Side-chain replacements in a nanobody modelled against a DUF6228 family protein

The target is a DUF6228 family protein from Comamonadaceae: MAMEPLITIRSTASNRVLQIGEPNGSFFPVELTGYSITANTQLWSEMDAPDLAFFFANLGEHRAPWKGAITWASLEGDLGLSVTCTALGSVTFQVKLRGLPGAPEEWSVQVGIETGLGELERLAIEAKGLVNANNAI

The starting nanobody, numbered sequentially along its chain, is: DVQLQASGGGSVQAGGSLRLSCVASQNNIRFRAMGWYRQVPGSQRERVALIARNRIHYAGSVEGRFTISRDNAKNSIYLQMNNLKPEDSAVYYCRARSRREYWGQGTQVTVSS

This is the structural model for those sequences.
Amino acid sequence: MAMEPLITIRSTASNRVLQIGEPNGSFFPVELTGYSITANTQLWSEMDAPDLAFFFANLGEHRAPWKGAITWASLEGDLGLSVTCTALGSVTFQVKLRGLPGAPEEWSVQVGIETGLGELERLAIEAKGLVNANNAI
Amino acid sequence: DVQLQASGGGSVQAGGSLRLSCVASQNNIRFRAMGWYRQVPGSQRERVALIARNRIHYAGSVEGRFTISRDNAKNSIYLQMNNLKPEDSAVYYCRARSRREYWGQGTQVTVSS
Repeated sequence: MAMEPLITIRSTASNRVLQIGEPNGSFFPVELTGYSITANTQLWSEMDAPDLAFFFANLGEHRAPWKGAITWASLEGDLGLSVTCTALGSVTFQVKLRGLPGAPEEWSVQVGIETGLGELERLAIEAKGLVNANNAI
Repeated sequence: DVQLQASGGGSVQAGGSLRLSCVASQNNIRFRAMGWYRQVPGSQRERVALIARNRIHYAGSVEGRFTISRDNAKNSIYLQMNNLKPEDSAVYYCRARSRREYWGQGTQVTVSS
């Protein structure tokens, strides 16, 4: 079945989209679509979801451009994010998805998704769903 | 140059138990994560269990029935599989991660009803 999207990183320049789904049991899904690429993987909910939520929360605190890349990678390397921002507030998500890293049938996809500084707060709000009320104190 | 040797597979009837072992050829490499995957022919290889940062995680389909453990001195992991079901039949692969990714060759588990 199709995943229930929680976080949507949509290109402002093309049809490229990265969707991260709500955790359902042990895993949460990640799907990249756009141009002629479709790729998906799953990440461990307990290991990666809180760290990913924190990553988006940190990104959402950026109200002005920054220098260098802000990076995150999942524990097993199936998803990597590297985020840069130009002086004019253009934000690029460099997304890397991998399957079976180190195995003979390993695959990987690396793409950029262009968006804007003004979208980061929304992404942070959406990412709160990765650590929903059933994990609250 | 590190090799992972997975063993302990076999045939059992439903409800039975098996214990898988995965031993690294070198015991002086510290792995950040070690785990088990399984694959039915024609399907994607799927996650079963993971040990990382001294925490243990299971796929929901095996939780409560499977137990992963690690022996740091021997640089090995094990998978105790209890109350086996026919849907647990698969080739089981161990995986370890340090600076590089390492996979074992797999060991067959067959559970008949």

All structures and effects on binding reported here come from computation, not from experiment.

The first candidate, R95M/R97K, receives a strongly unfavorable prediction. In the starting design, both CDR3 arginines hydrogen-bond to the backbone of target Glu76, and Arg95 also forms a salt bridge with its side chain. The variant cannot be placed reliably on the target. Losing the charge at position 95 is a plausible cause, although the two replacements are not separated.

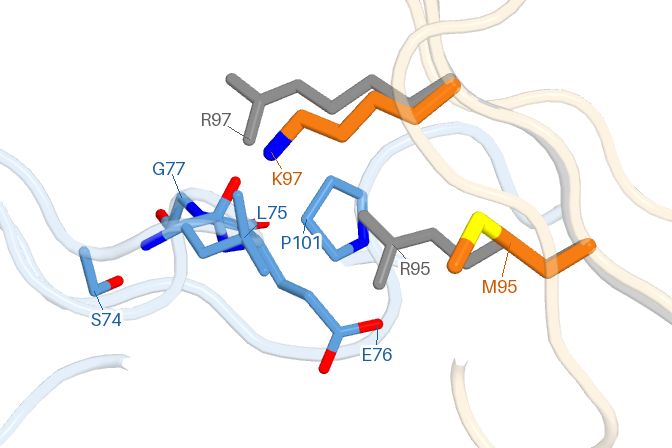
R95M/R97K is overlaid on the earlier pose near target Leu75, Glu76 and Pro101, with old side chains gray, new ones orange and target residues blue. The close-ups each come from a single predicted structure, whose polar contacts are dashed; the text follows the consensus of the predictions, so the two can differ.

With L50F/A52Y installed in CDR2, the nanobody is predicted to be an inferior binder. Phe50 keeps the contact of Leu50 with target Trp44 and also reaches Leu75 and Glu76, while Tyr52 meets target Leu75 where Ala52 met Met47. Binder Arg97 loses its hydrogen bond to the Glu76 backbone, which suggests that the two rings disturb the fit around this target loop.

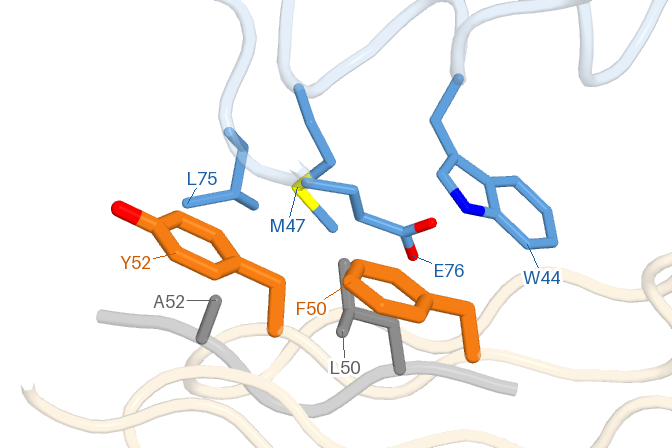
L50F/A52Y is shown with target Trp44, Met47, Leu75 and Glu76.

L50F alone is computed to lower affinity. The ring again adds target Leu75 and Glu76 to the Trp44 contact, and binder Arg47, Arg55 and Arg95 gain contacts too. These gains do not explain the decline, but phenylalanine is evidently unfavorable here even without Tyr52.

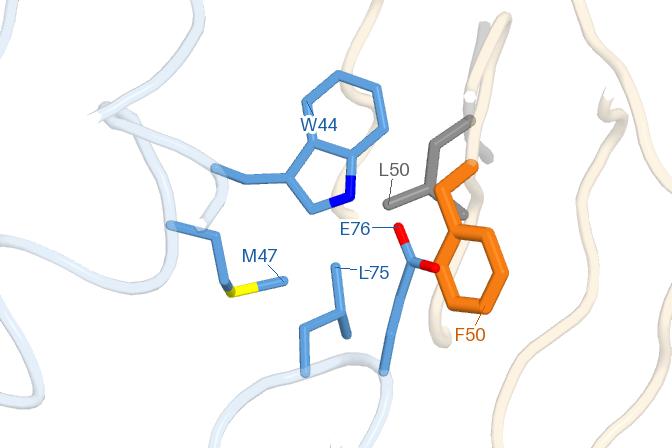
L50F is shown with target Trp44, Met47, Leu75 and Glu76.

Predicted engagement of the target by L50M/R95S wanes sharply, and no dependable complex emerges. Methionine preserves the hydrophobic character that position 50 presents to target Trp44, whereas serine is too short and uncharged to replace the salt bridge from Arg95 to target Glu76. Suspicion again falls on position 95, without proof.

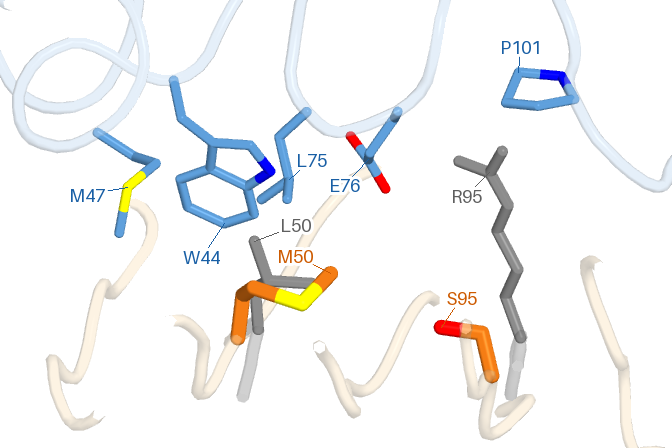
L50M/R95S is shown with target Trp44, Met47, Leu75, Glu76 and Pro101.

The L50S/R53V candidate, built from the unchanged baseline, is modelled as a much weaker binder, with an uncertain position on the target. Serine removes most of the nonpolar surface facing target Trp44, and valine cannot form the salt bridge that Arg53 makes with target Asp51. Either loss could be responsible.

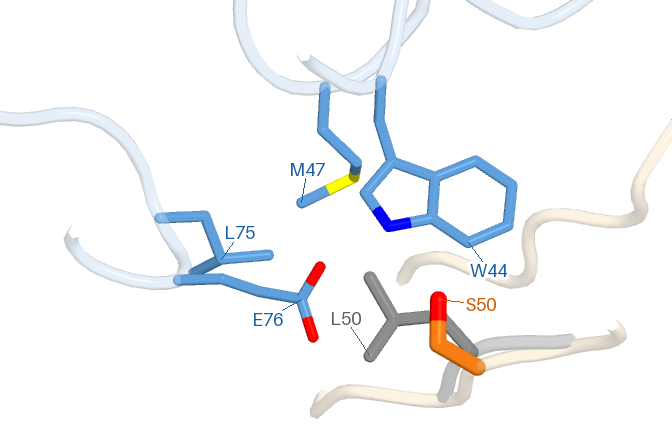
L50S is overlaid on the earlier pose beside target Trp44, Met47, Leu75 and Glu76.

For L50I/R97S, the computed call is favorable, and this candidate becomes the baseline. Ile50 touches target Met47 and Glu76 as well as Trp44. Ser97 gives up the arginine's hydrogen bonds to the backbone of target Leu75 and Glu76, but also removes a positive charge near target Arg98. In CDR1, Arg32 now hydrogen-bonds to the Leu75 backbone and Ala33 rests against that residue, while binder His57 loses contact with target Met47. Better packing and reduced repulsion may both contribute.

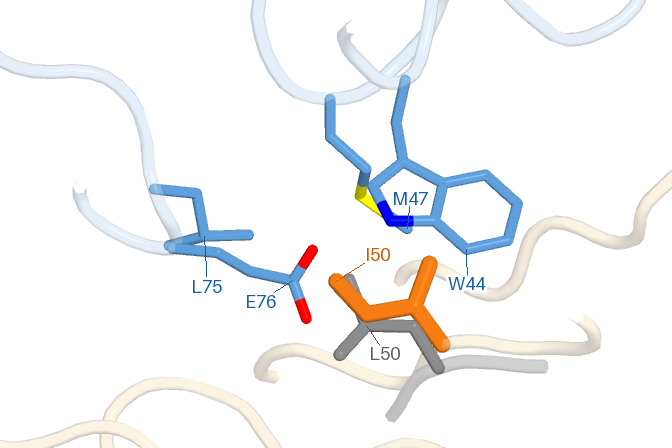
L50I is shown with target Trp44, Met47, Leu75 and Glu76.

Carrying I50Y/E101D, the nanobody is expected to be a far inferior binder, and its docking is unresolved. Tyrosine puts a large ring where isoleucine fits among target Trp44, Met47 and Glu76, and aspartate shortens the CDR3 side chain that lies against target Pro101. Crowding at position 50 would agree with the phenylalanine result, although Asp101 may share the cost.

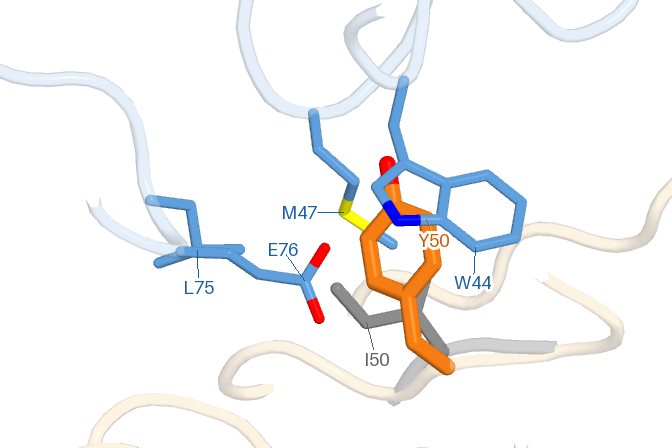
I50Y is overlaid on the earlier pose beside target Trp44, Met47, Leu75 and Glu76.

Variant I50D is predicted to lower affinity greatly and yields no trustworthy complex. This single replacement exchanges a hydrophobic contact with target Trp44 and Met47 for a carboxylate near target Glu76. Burying a charge beside another acid is the likely penalty.

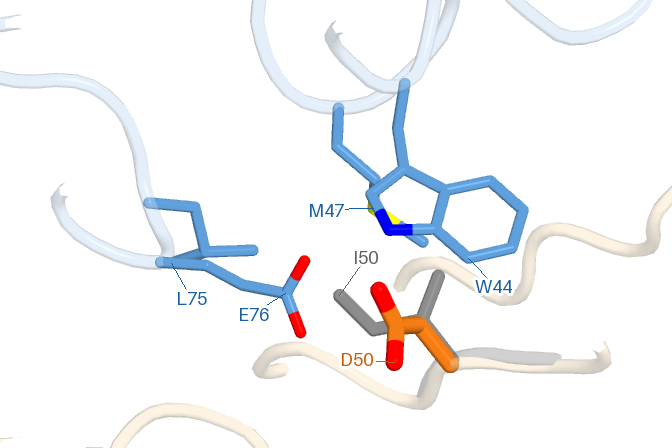
I50D is overlaid on the earlier pose beside target Trp44, Met47, Leu75 and Glu76.

Modelled engagement by R55Q/R95Y falls steeply, leaving the binding mode undefined. In the baseline, Arg55 of CDR2 forms a salt bridge and a backbone hydrogen bond with target Glu46 and touches Met47, while Arg95 pairs with target Glu76 and Asp78. Both new side chains are neutral, so charge pairing is presumably lost at two acidic sites at once.

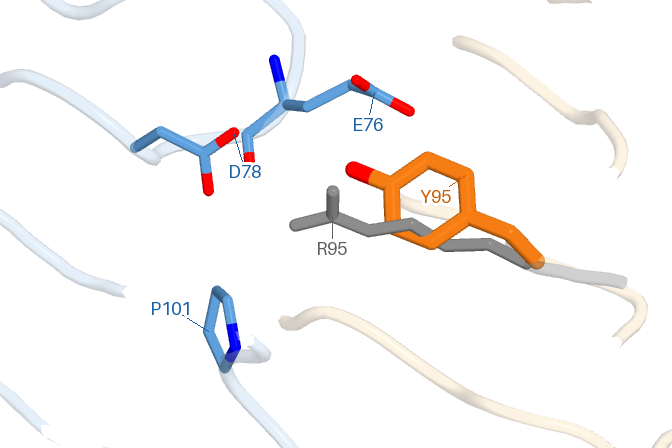
R95Y is overlaid on the earlier pose beside target Glu76, Asp78 and Pro101.

Relative to the baseline, A52I/I56L is predicted to be much the weaker binder and has no reliable placement. Binder Ala52 only grazes target Met47 and Leu75, and Ile56 only grazes Met47. Such light contacts do not explain the size of the effect, though isoleucine may be too bulky for position 52.

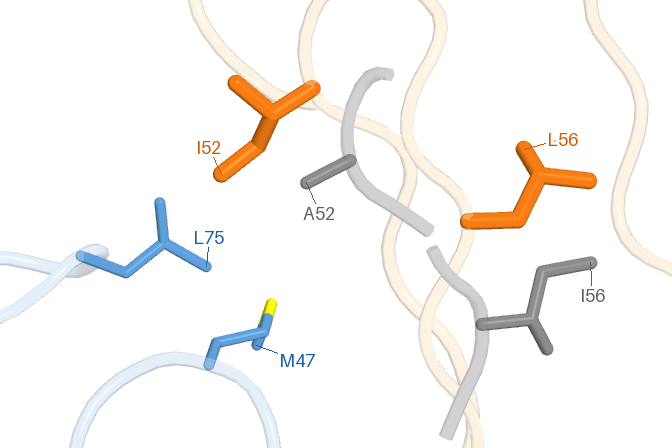
A52I/I56L is shown with target Met47 and Leu75.

R32W/E101V draws a strongly unfavorable prediction, again without a credible complex. Arg32 touches target Leu75 and donates a hydrogen bond to its backbone, an arrangement that a rigid indole is unlikely to reproduce. Valine also has less reach than Glu101 toward target Pro101. The individual contributions are unknown.

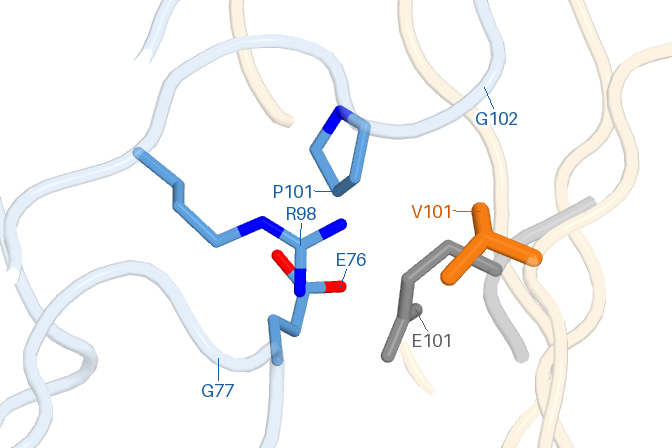
E101V is shown with target Glu76, Gly77, Arg98, Pro101 and Gly102.

With I56T in place, the nanobody is predicted to be a superior binder, and the replacement joins the baseline. Ile56 lies at the edge of the interface, just brushing target Met47. Thr56 brushes both Met47 and Glu46, and binder Glu101 gains a contact with target Glu76. A smaller, polar residue may suit this edge, but the contacts offer little explanation.

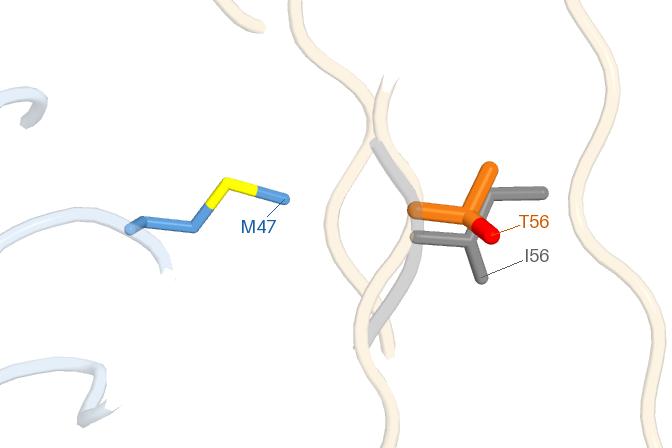
I56T is shown with target Met47.

H57A/R95K is computed to enhance affinity, and both replacements are carried forward. Ala57 retains contact with target Trp44 but gives up the histidine's contacts with Ser26, Glu46 and Met47, including a hydrogen bond to the Ser26 backbone. Lys95 keeps the salt bridge and backbone hydrogen bond to target Glu76, although it no longer reaches Asp78 or Pro101. Binder Glu101 also loses its contact with Glu76. The shrinking interface does not account for the gain, and neither replacement can be credited alone, but lysine preserves the central charge pair.

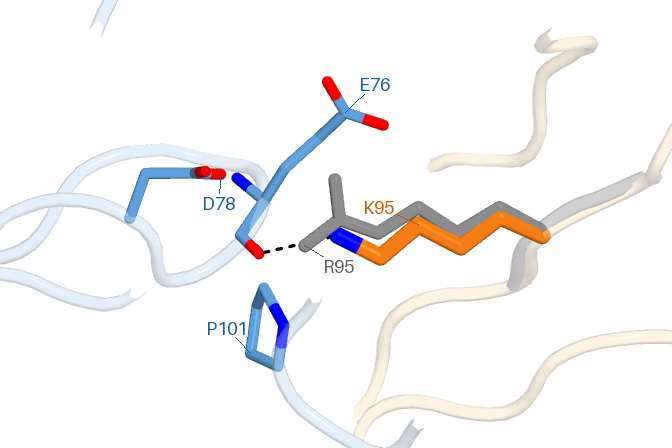
R95K is shown with target Glu76, Asp78 and Pro101.

Predicted engagement by I50F/S97Q drops markedly. Phe50 trades target Met47 for Leu75, Gln97 hydrogen-bonds to the Leu75 backbone and touches Glu76, and binder Glu101 gains a salt bridge with target Arg98. Against this, binder Lys95 loses its hydrogen bond to the Glu76 backbone, and binder Arg32 and Arg45 lose their packing against target Leu75 and Leu100, respectively. As before, the ring may be displacing its neighbors, though Gln97 could contribute.

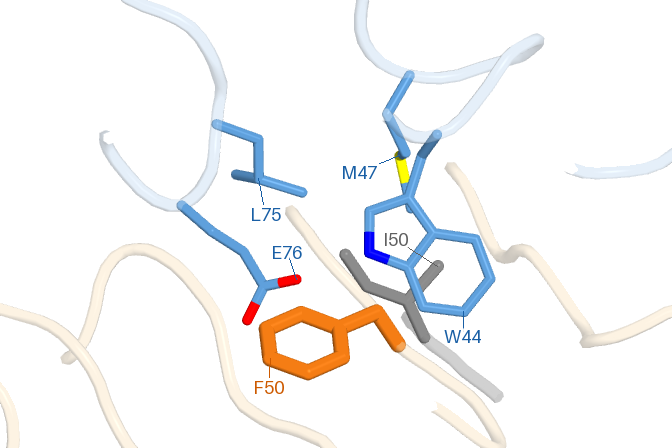
I50F is shown with target Trp44, Met47, Leu75 and Glu76.

Built from the same baseline, A57K/S97P is modelled as a far weaker binder whose position cannot be settled. Lysine introduces a long, charged chain where Ala57 meets target Trp44. Ser97 makes only marginal contact with target Leu75 and Glu76, so any harm from proline would probably come from distorting the CDR3 backbone.

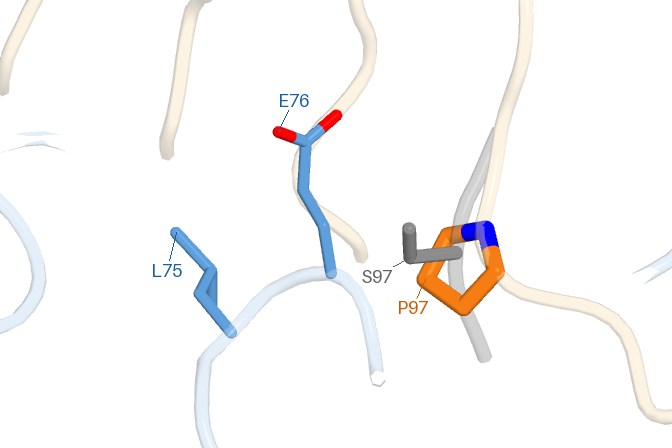
S97P is overlaid on the earlier pose beside target Leu75 and Glu76.

The predicted effect of R55I/K95F is strongly unfavorable, with no convincing complex. The hydrophobic side chains can supply neither the hydrogen bond from Arg55 to the backbone of target Glu46 nor the salt bridge from Lys95 to target Glu76. Every candidate with a neutral residue at position 95 fares this way, although each carries a second replacement.

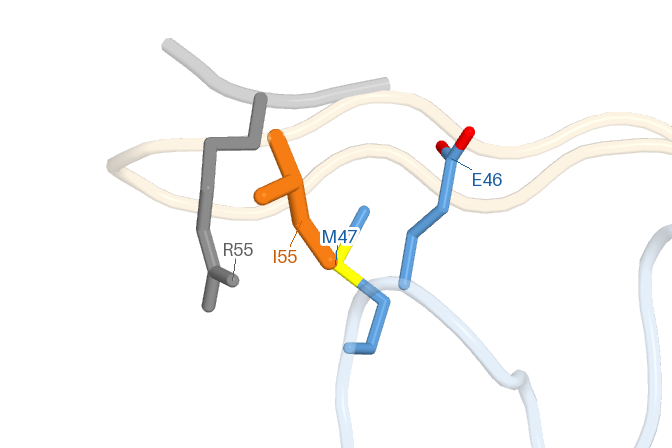
R55I is overlaid on the earlier pose beside target Glu46 and Met47.

With A57D/A59T installed, the nanobody is expected to bind much less well, and its placement is again uncertain. The two CDR2 alanines sit against target Trp44 and Phe27, respectively. Aspartate would bring a negative charge near Trp44 and the acidic Glu46, and threonine may crowd Phe27.

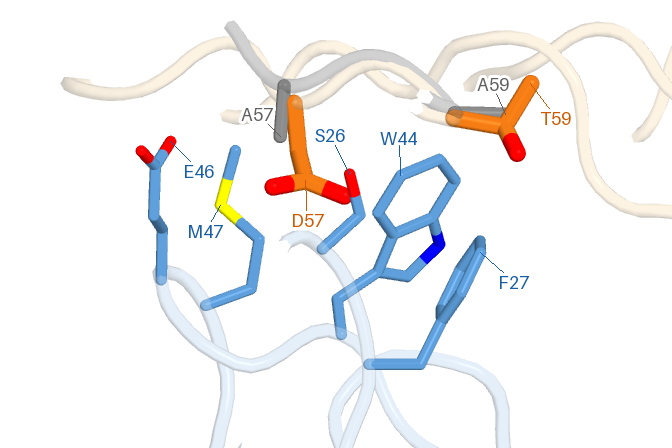
A57D/A59T is overlaid on the earlier pose beside target Ser26, Phe27, Trp44, Glu46 and Met47.

The best design overall is L50I/I56T/H57A/R95K/R97S, which has a confidently modelled interface and is predicted to bind far better than the starting nanobody: DVQLQASGGGSVQAGGSLRLSCVASQNNIRFRAMGWYRQVPGSQRERVAIIARNRTAYAGSVEGRFTISRDNAKNSIYLQMNNLKPEDSAVYYCKASSRREYWGQGTQVTVSS

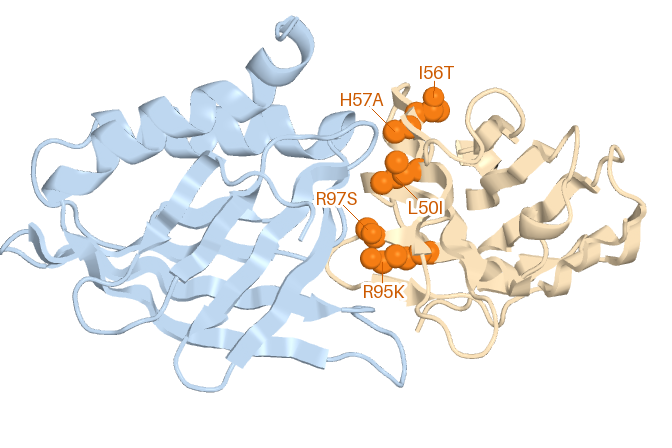
The final complex is shown with the target pale blue, the binder pale orange and side chains that differ from the start as orange spheres.

Against this target, the predictions favor a binder that surrounds Glu76 with positive and polar groups: lysine or arginine at position 95, supported by framework Tyr37 and by Arg47, which also pairs with target Asp78. Binder Arg32 and Arg55 supply hydrogen bonds to the backbone of target Leu75 and Glu46. The target's Trp44 and Met47 are best met by a branched aliphatic residue at position 50, with isoleucine in the best design. Small residues appear to suit positions 52, 57, 59 and 97, as threonine does position 56. Binder Arg45, Glu101 and Trp103 cover the target loop from Leu100 to Ala103, and the backbone at binder positions 58 and 60 bonds to target Ser26; of these, only Glu101 is varied, and never alone. The predictions disfavor an aromatic or acidic residue at position 50 and, on the evidence of paired replacements, a neutral residue at 55 or 95, a charge at 57 or proline at 97.